# Fitting a helical minibinder to a DUF4783 protein

The site on this target, a DUF4783 domain-containing protein from Emticicia, is mostly β-strand, with oily and aromatic side chains lying among charged and polar ones. A binder has to cover the former while leaving the latter access to water or a suitable partner.

Target sequence, possibly one domain of the protein: MKYLMSAIVFIFLTSATRPNDDDSKRSREDNELADRIRMSFRGGNPRMLASCLNQHVELVIDSEKIDFQKISAQQAEQIFKSFFQKNPPLAFQYVYQGASNADLRYSVGTYRSRNKDFLVYILVRRADANKYVIDTIQFREG

Starting binder, 88 residues: SKLKKMLKKLAKKYKKFKKDPDPDIEDVAELLFKVHDLKMKVKKKLKKNDDDELEEIYKQVKKLILPTFDLLYKVMEKKKKDDDDDDD

Structure prediction before any mutation:
Amino acid sequence: MKYLMSAIVFIFLTSATRPNDDDSKRSREDNELADRIRMSFRGGNPRMLASCLNQHVELVIDSEKIDFQKISAQQAEQIFKSFFQKNPPLAFQYVYQGASNADLRYSVGTYRSRNKDFLVYILVRRADANKYVIDTIQFREG
Amino acid sequence: SKLKKMLKKLAKKYKKFKKDPDPDIEDVAELLFKVHDLKMKVKKKLKKNDDDELEEIYKQVKKLILPTFDLLYKVMEKKKKDDDDDDD
Repeated sequence: MKYLMSAIVFIFLTSATRPNDDDSKRSREDNELADRIRMSFRGGNPRMLASCLNQHVELVIDSEKIDFQKISAQQAEQIFKSFFQKNPPLAFQYVYQGASNADLRYSVGTYRSRNKDFLVYILVRRADANKYVIDTIQFREG
Repeated sequence: SKLKKMLKKLAKKYKKFKKDPDPDIEDVAELLFKVHDLKMKVKKKLKKNDDDELEEIYKQVKKLILPTFDLLYKVMEKKKKDDDDDDD
């Protein structure tokens, strides 16, 4: 009756798909970071986005031929400022969010702007027990 | 070595998805994650031991990042166009 479906679904889904929406695997701090990132994009806010970064971050913007393996959050803020000026925001949506372990998570989002659309890949690392930061952010122009 | 085997596995999976006419978006996104994860593991080991094999593995894993990201974009873009056609 009721729990036979649940048992089978859990076995197969954990091998091929994400677990169902179980917030117990994601801390409040991780969720708050994800929301702050979303708000940063929706507002085109370079300072808010840069506040989400590790002290040093990998930043790739394919269309601008930007590929920095290690750049400071302050330098990244200036790049985000130019990016949002060239590509004013219309929408941002997470289209995929995954977690492989407690310390490292990834998100894929779409950023729509007045000029161009972008796929955004975001790698989030646990910096300490209560803090998550962006370790990698990549933009791919459509 | 263990890291080299992991690299070969990821490269093989990339080639498989690239040939697939309709790969699963979630599988391609997870592949990209695993490529970044391997890159960080190799980088961490390079900080401790400067090793020519590790340097080569690091170089090769970095080469997978942009093609895998591009593949993810193309797969997502194809599904977006298919959905738009259904709406019309």

The binder meets the site with helices 2 and 3. Each design edits the best one so far, called the template, and is compared with it. All structures and effects on binding are a model's predictions, presumably reasonable guesses, and none is measured.

## Helix 3 and the target's R140

The first design makes the edit D70Y, replacing a binder aspartate that forms a salt bridge with the target's R140. This variant probably binds far worse. It has no reliable modelled placement on the target. Tyrosine removes the negative charge and adds bulk, and either could be responsible.

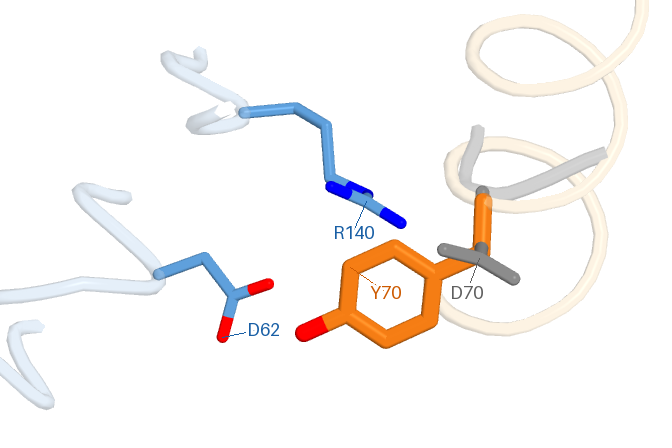
D70Y, overlaid on the template's pose near target D62 and R140, with the old side chain gray, the new one orange and target residues blue. Only one of the repeated predictions is pictured each time, with dashes for its possible hydrogen bonds; some don't hold up in repeat predictions, and the text doesn't count them.

Next door, F69I replaces a ring that lies against the target's L119, Y121, Q138, F139 and R140. In a word, the prediction is worse, and by a wide margin. Again the model cannot dock the binder convincingly. Isoleucine is still hydrophobic, so its shorter, β-branched shape may be the trouble.

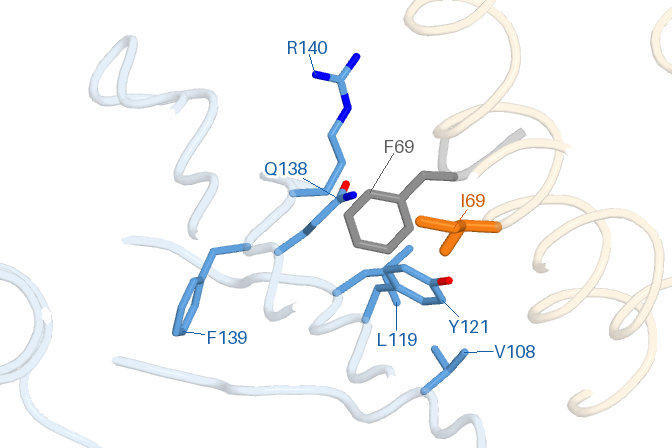
F69I with target V108, L119, Y121, Q138, F139 and R140.

K39Y and F69E come together. The binder's K39 pairs with target E58 and hydrogen-bonds to Q69, while its F69 covers the patch around L119. These edits are predicted to disfavor binding strongly. No dependable complex emerges. Losing a salt bridge and putting a carboxylate against hydrophobic surface could both hurt.

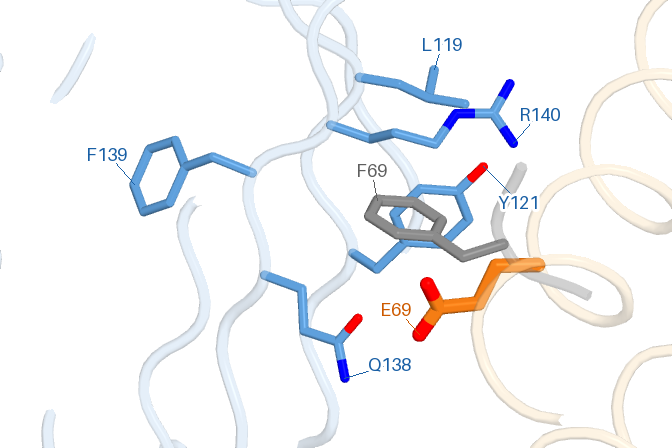
F69E with target L119, Y121, Q138, F139 and R140.

L32F and D70E enlarge a leucine resting on the target's Y121 and the aspartate paired with its R140. Together they sharply decrease predicted affinity, leaving the binder's position uncertain. Glutamate keeps the charge, but we cannot tell whether its extra length or the new ring at 32 is at fault.

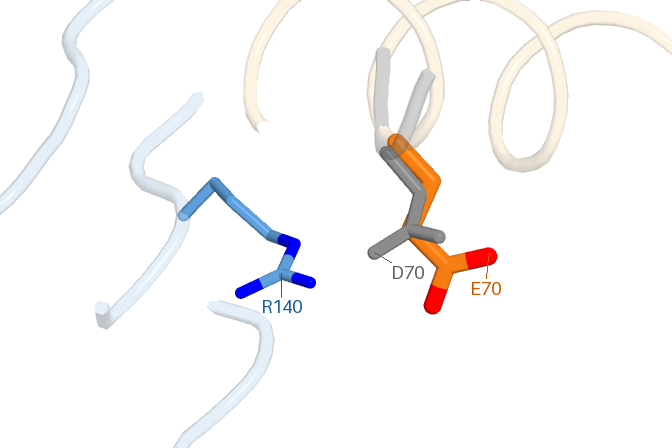
D70E, overlaid on the template's pose, with target R140.

## Around the target's Q69 and Y121

Y58F removes the hydroxyl from a binder tyrosine that only grazes target Q69. The variant probably binds about equally well, so the template stays. The phenylalanine settles against Q69, while the binder's M40 loses touch with target L104. The hydroxyl seems dispensable here.

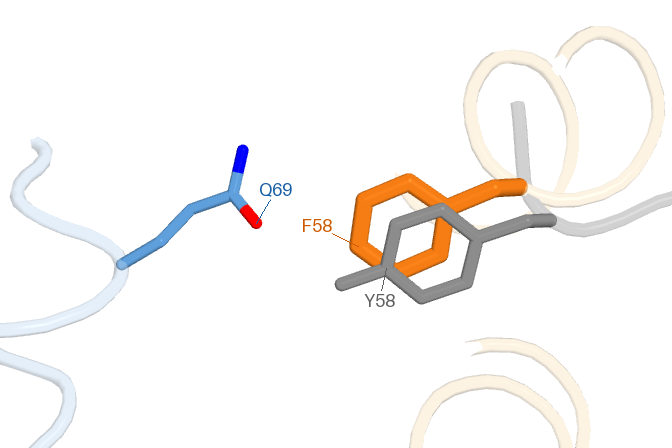
Y58F with target Q69.

L32V shortens the leucine on target Y121, and K62N replaces a lysine that just brushes target Q69. The computed verdict on the pair is much worse. The model finds no trustworthy arrangement. Valine and asparagine are both poorer helix formers than the residues they replace, so either might contribute.

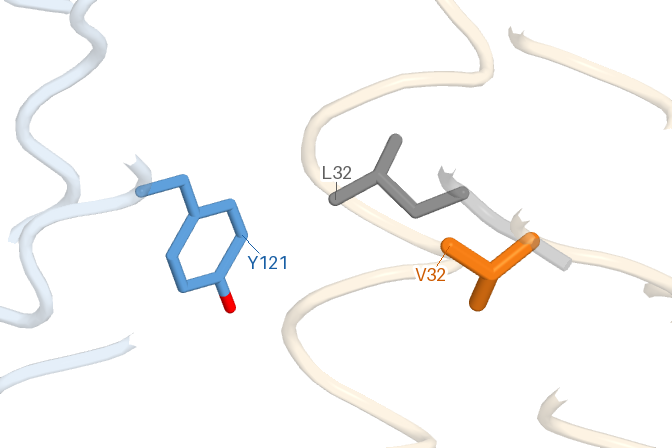
L32V with target Y121.

K62Q changes that same lysine, at the fringe of target Q69, on its own. The edit has a roughly neutral influence on predicted binding and is not kept. Glutamine leans on Q69, and this template apparently does not depend on a positive charge at 62.

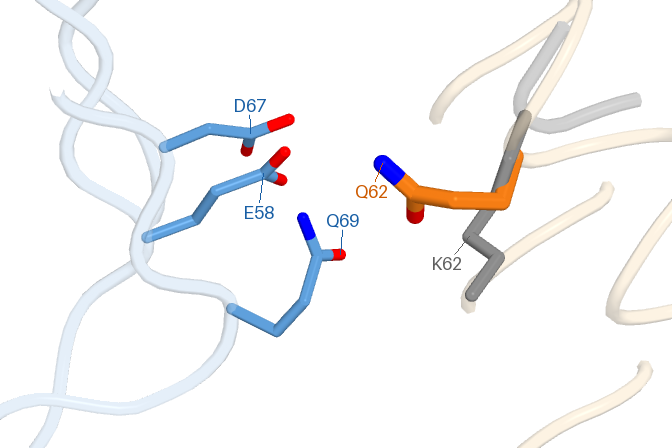
K62Q with target E58, D67 and Q69.

## The middle of helix 2

M40K puts a charge in place of a methionine that contacts the target's L104 and L123. The change increases predicted affinity, and this design becomes the template. K40 forms a salt bridge with target D135 and a hydrogen bond to T136. Lysine likely suits this boundary because its carbon chain can lie beside hydrophobic surface while its tip reaches polar partners.

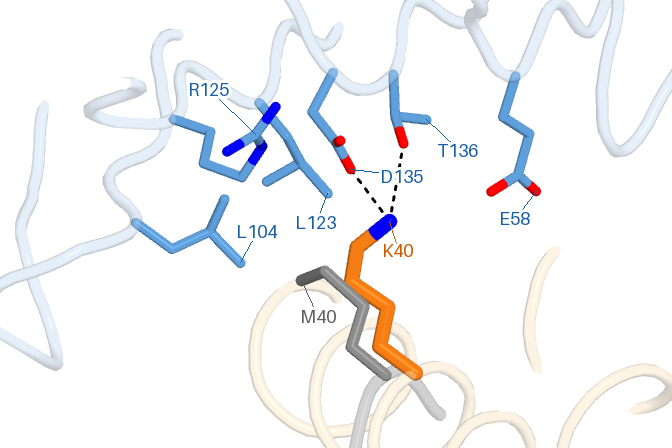
M40K with target E58, L104, L123, R125, D135 and T136.

H36L is combined with D50P. The binder's H36 touches target L123 and hydrogen-bonds to Q138, whereas its D50 sits in a loop with no lasting target contact. This variant probably binds much more weakly. Its placement is unresolved. Leucine cannot make the hydrogen bond, but proline could also distort the loop.

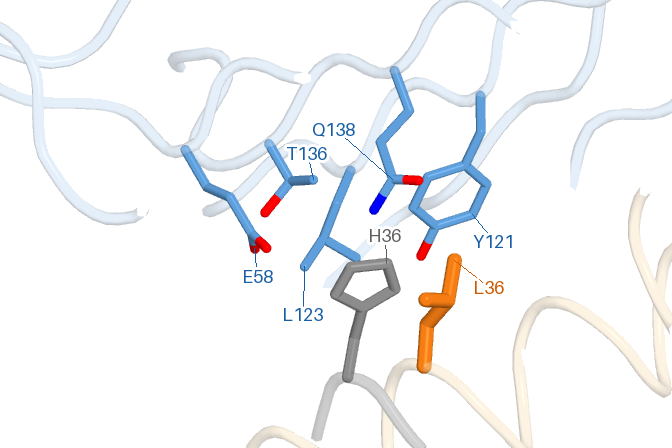
H36L with target E58, Y121, L123, T136 and Q138.

## The patch at the target's L119 and Q138

F69K swaps the ring spanning target L119, Y121, Q138, F139 and R140 for a lysine. The prediction, in short, is far worse. No credible binding geometry appears. A positive charge is plausibly unwelcome against hydrophobic surface and so near R140.

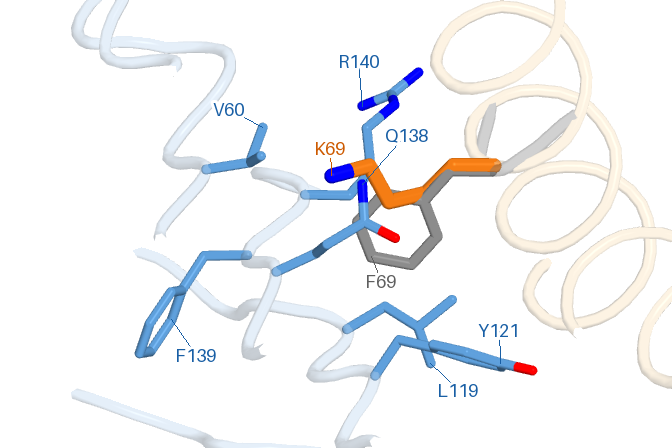
F69K, overlaid on the template's pose, with target V60, L119, Y121, Q138, F139 and R140.

F69M replaces the same ring, on the same patch, with methionine. This edit strongly favors binding in the model and joins the template. M69 keeps target L119, Q138 and R140 but gives up Y121 and F139.

Other contacts shift too. The binder's K62 gains a salt bridge with target D67, its K43 meets Q69, and its A29 moves from Y106 to Y96. Its F33 backbone loses a hydrogen bond to Y121, and its K39 loses one to Q69. Methionine may let the helices seat better because it is flexible, unbranched and uncharged, a combination that phenylalanine, isoleucine, glutamate and lysine all lack.

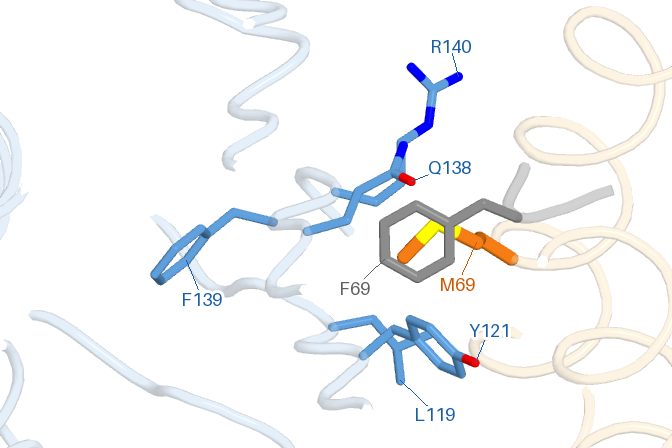
F69M with target L119, Y121, Q138, F139 and R140.

K62R and M69F alter the lysine now paired with target D67 and the methionine on L119, Q138 and R140. The pair greatly decreases predicted affinity. R62 keeps the salt bridge and adds contact with target Q69, and the binder's F69 regains Y121 and F139, while its K40 and K43 lose L123 and Q69, respectively. Undoing F69M could explain the drop without any harm from arginine.

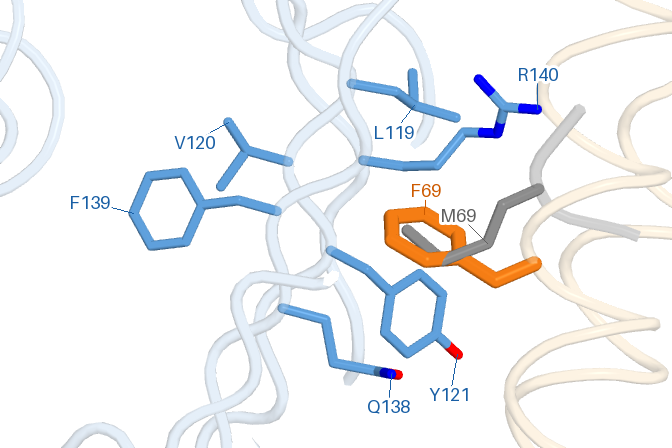
M69F with target L119, V120, Y121, Q138, F139 and R140.

H36Y enlarges the histidine, which in this template rests on target Y121 and hydrogen-bonds to Q138. The variant probably binds far less well. Yet tyrosine keeps both interactions and also reaches L123 and T136. The contacts do not explain the loss, though the larger ring may fit less comfortably.

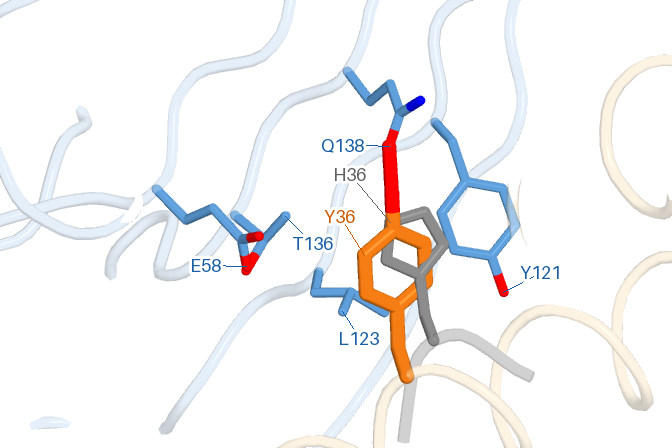
H36Y with target E58, Y121, L123, T136 and Q138.

I65Q makes a polar residue of an isoleucine that hardly reaches target Q138. Summed up, the forecast is much worse. The model no longer settles on a complex. So faint a contact is a poor explanation, and I65 may instead support the binder's own helix packing.

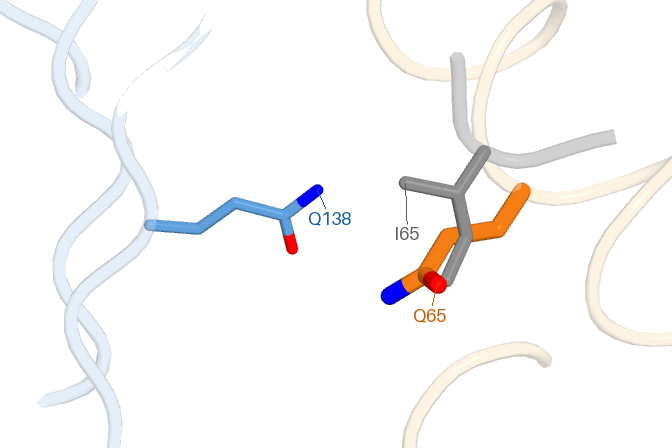
I65Q with target Q138.

## Helix 2 along the target's Y96 and L104

E26K reverses the charge of a glutamate lying on target Y96, and D37M replaces an aspartate with no persistent target contact. Together they favor predicted binding, and both enter the template. K26 stays on Y96, while M37 covers target L104 and L123. The binder's H36 also packs against Q138, and its Y73 reaches T110. The added hydrophobic cover is an appealing explanation, but neither edit is tested alone.

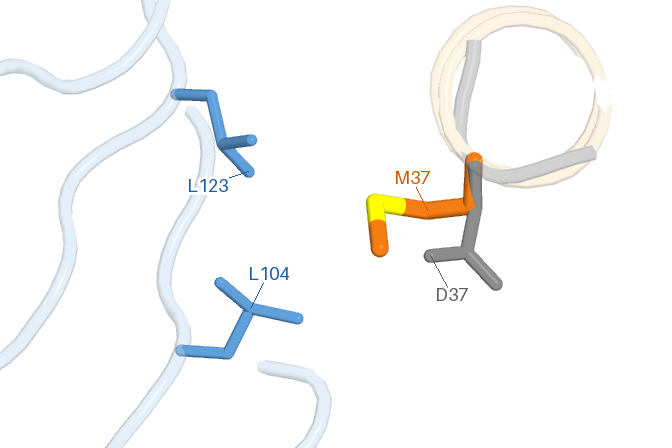
D37M with target L104 and L123.

F33L shrinks a binder ring that spans the target's S100, L104, Y106 and L123. The change cuts predicted affinity steeply. Leucine holds only Y106, and the new H36 and Y73 packing disappears, although the binder's K43 gains a hydrogen bond to target Q69 and its L66 meets D62. Leucine is probably too small to bridge this surface.

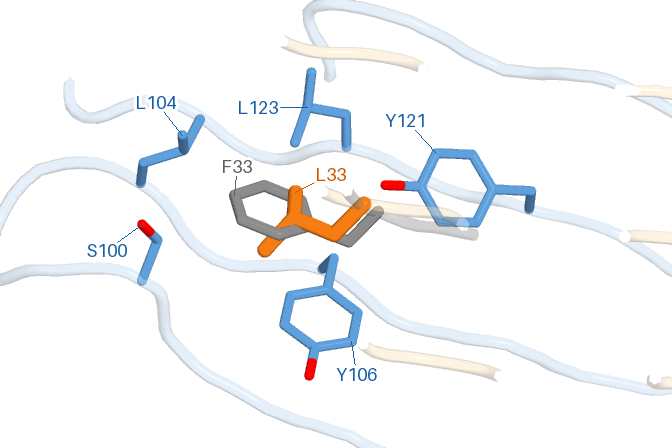
F33L with target S100, L104, Y106, Y121 and L123.

## What the target wants

The best design carries E26K, D37M, M40K and F69M, and is predicted to bind far better than the start, with a confidently modelled interface.

Final binder: SKLKKMLKKLAKKYKKFKKDPDPDIKDVAELLFKVHMLKKKVKKKLKKNDDDELEEIYKQVKKLILPTMDLLYKVMEKKKKDDDDDDD

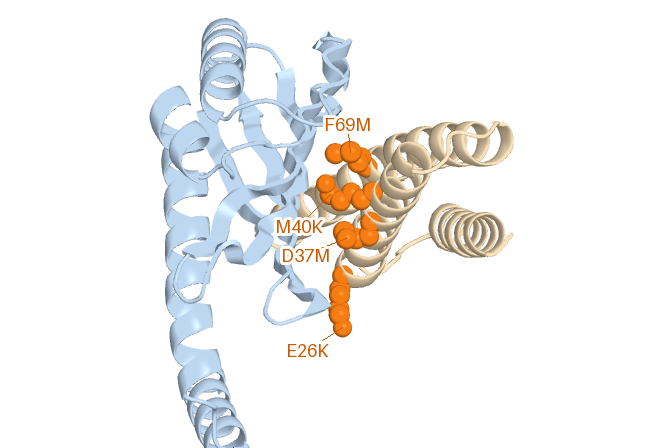
The final complex, with the target pale blue, the binder pale orange and side chains that differ from the start as orange spheres.

The predictions favor a hydrophobic center with particular shapes: a broad aromatic ring at binder position 33 over target L104, Y106 and L123, and flexible methionine at 69 against L119. Histidine is preferred at 36, beside target Q138, and isoleucine over glutamine at 65. The binder's M37 extends the hydrophobic cover, though its own contribution is unproven. Its L32, L72, Y73 and M76 complete the surface, but none is edited alone.

Around that center, the predictions favor complementary charges, most clearly lysine at binder position 40 for target D135 and E58, and aspartate at 70 for R140. The binder's K39 and K62 pair with target E58 and D67. Positions 58 and 62 tolerate phenylalanine and glutamine, at least in the starting design. The binder's K80 remains near target R112, a possible repulsion that goes untested.

The model argues against charge or β-branching at 69, a smaller side chain at 33, and tyrosine at 36 or 70. It also warns against judging an edit by how much it touches, since at both 36 and 69 the residue with broader contacts is predicted to bind worse.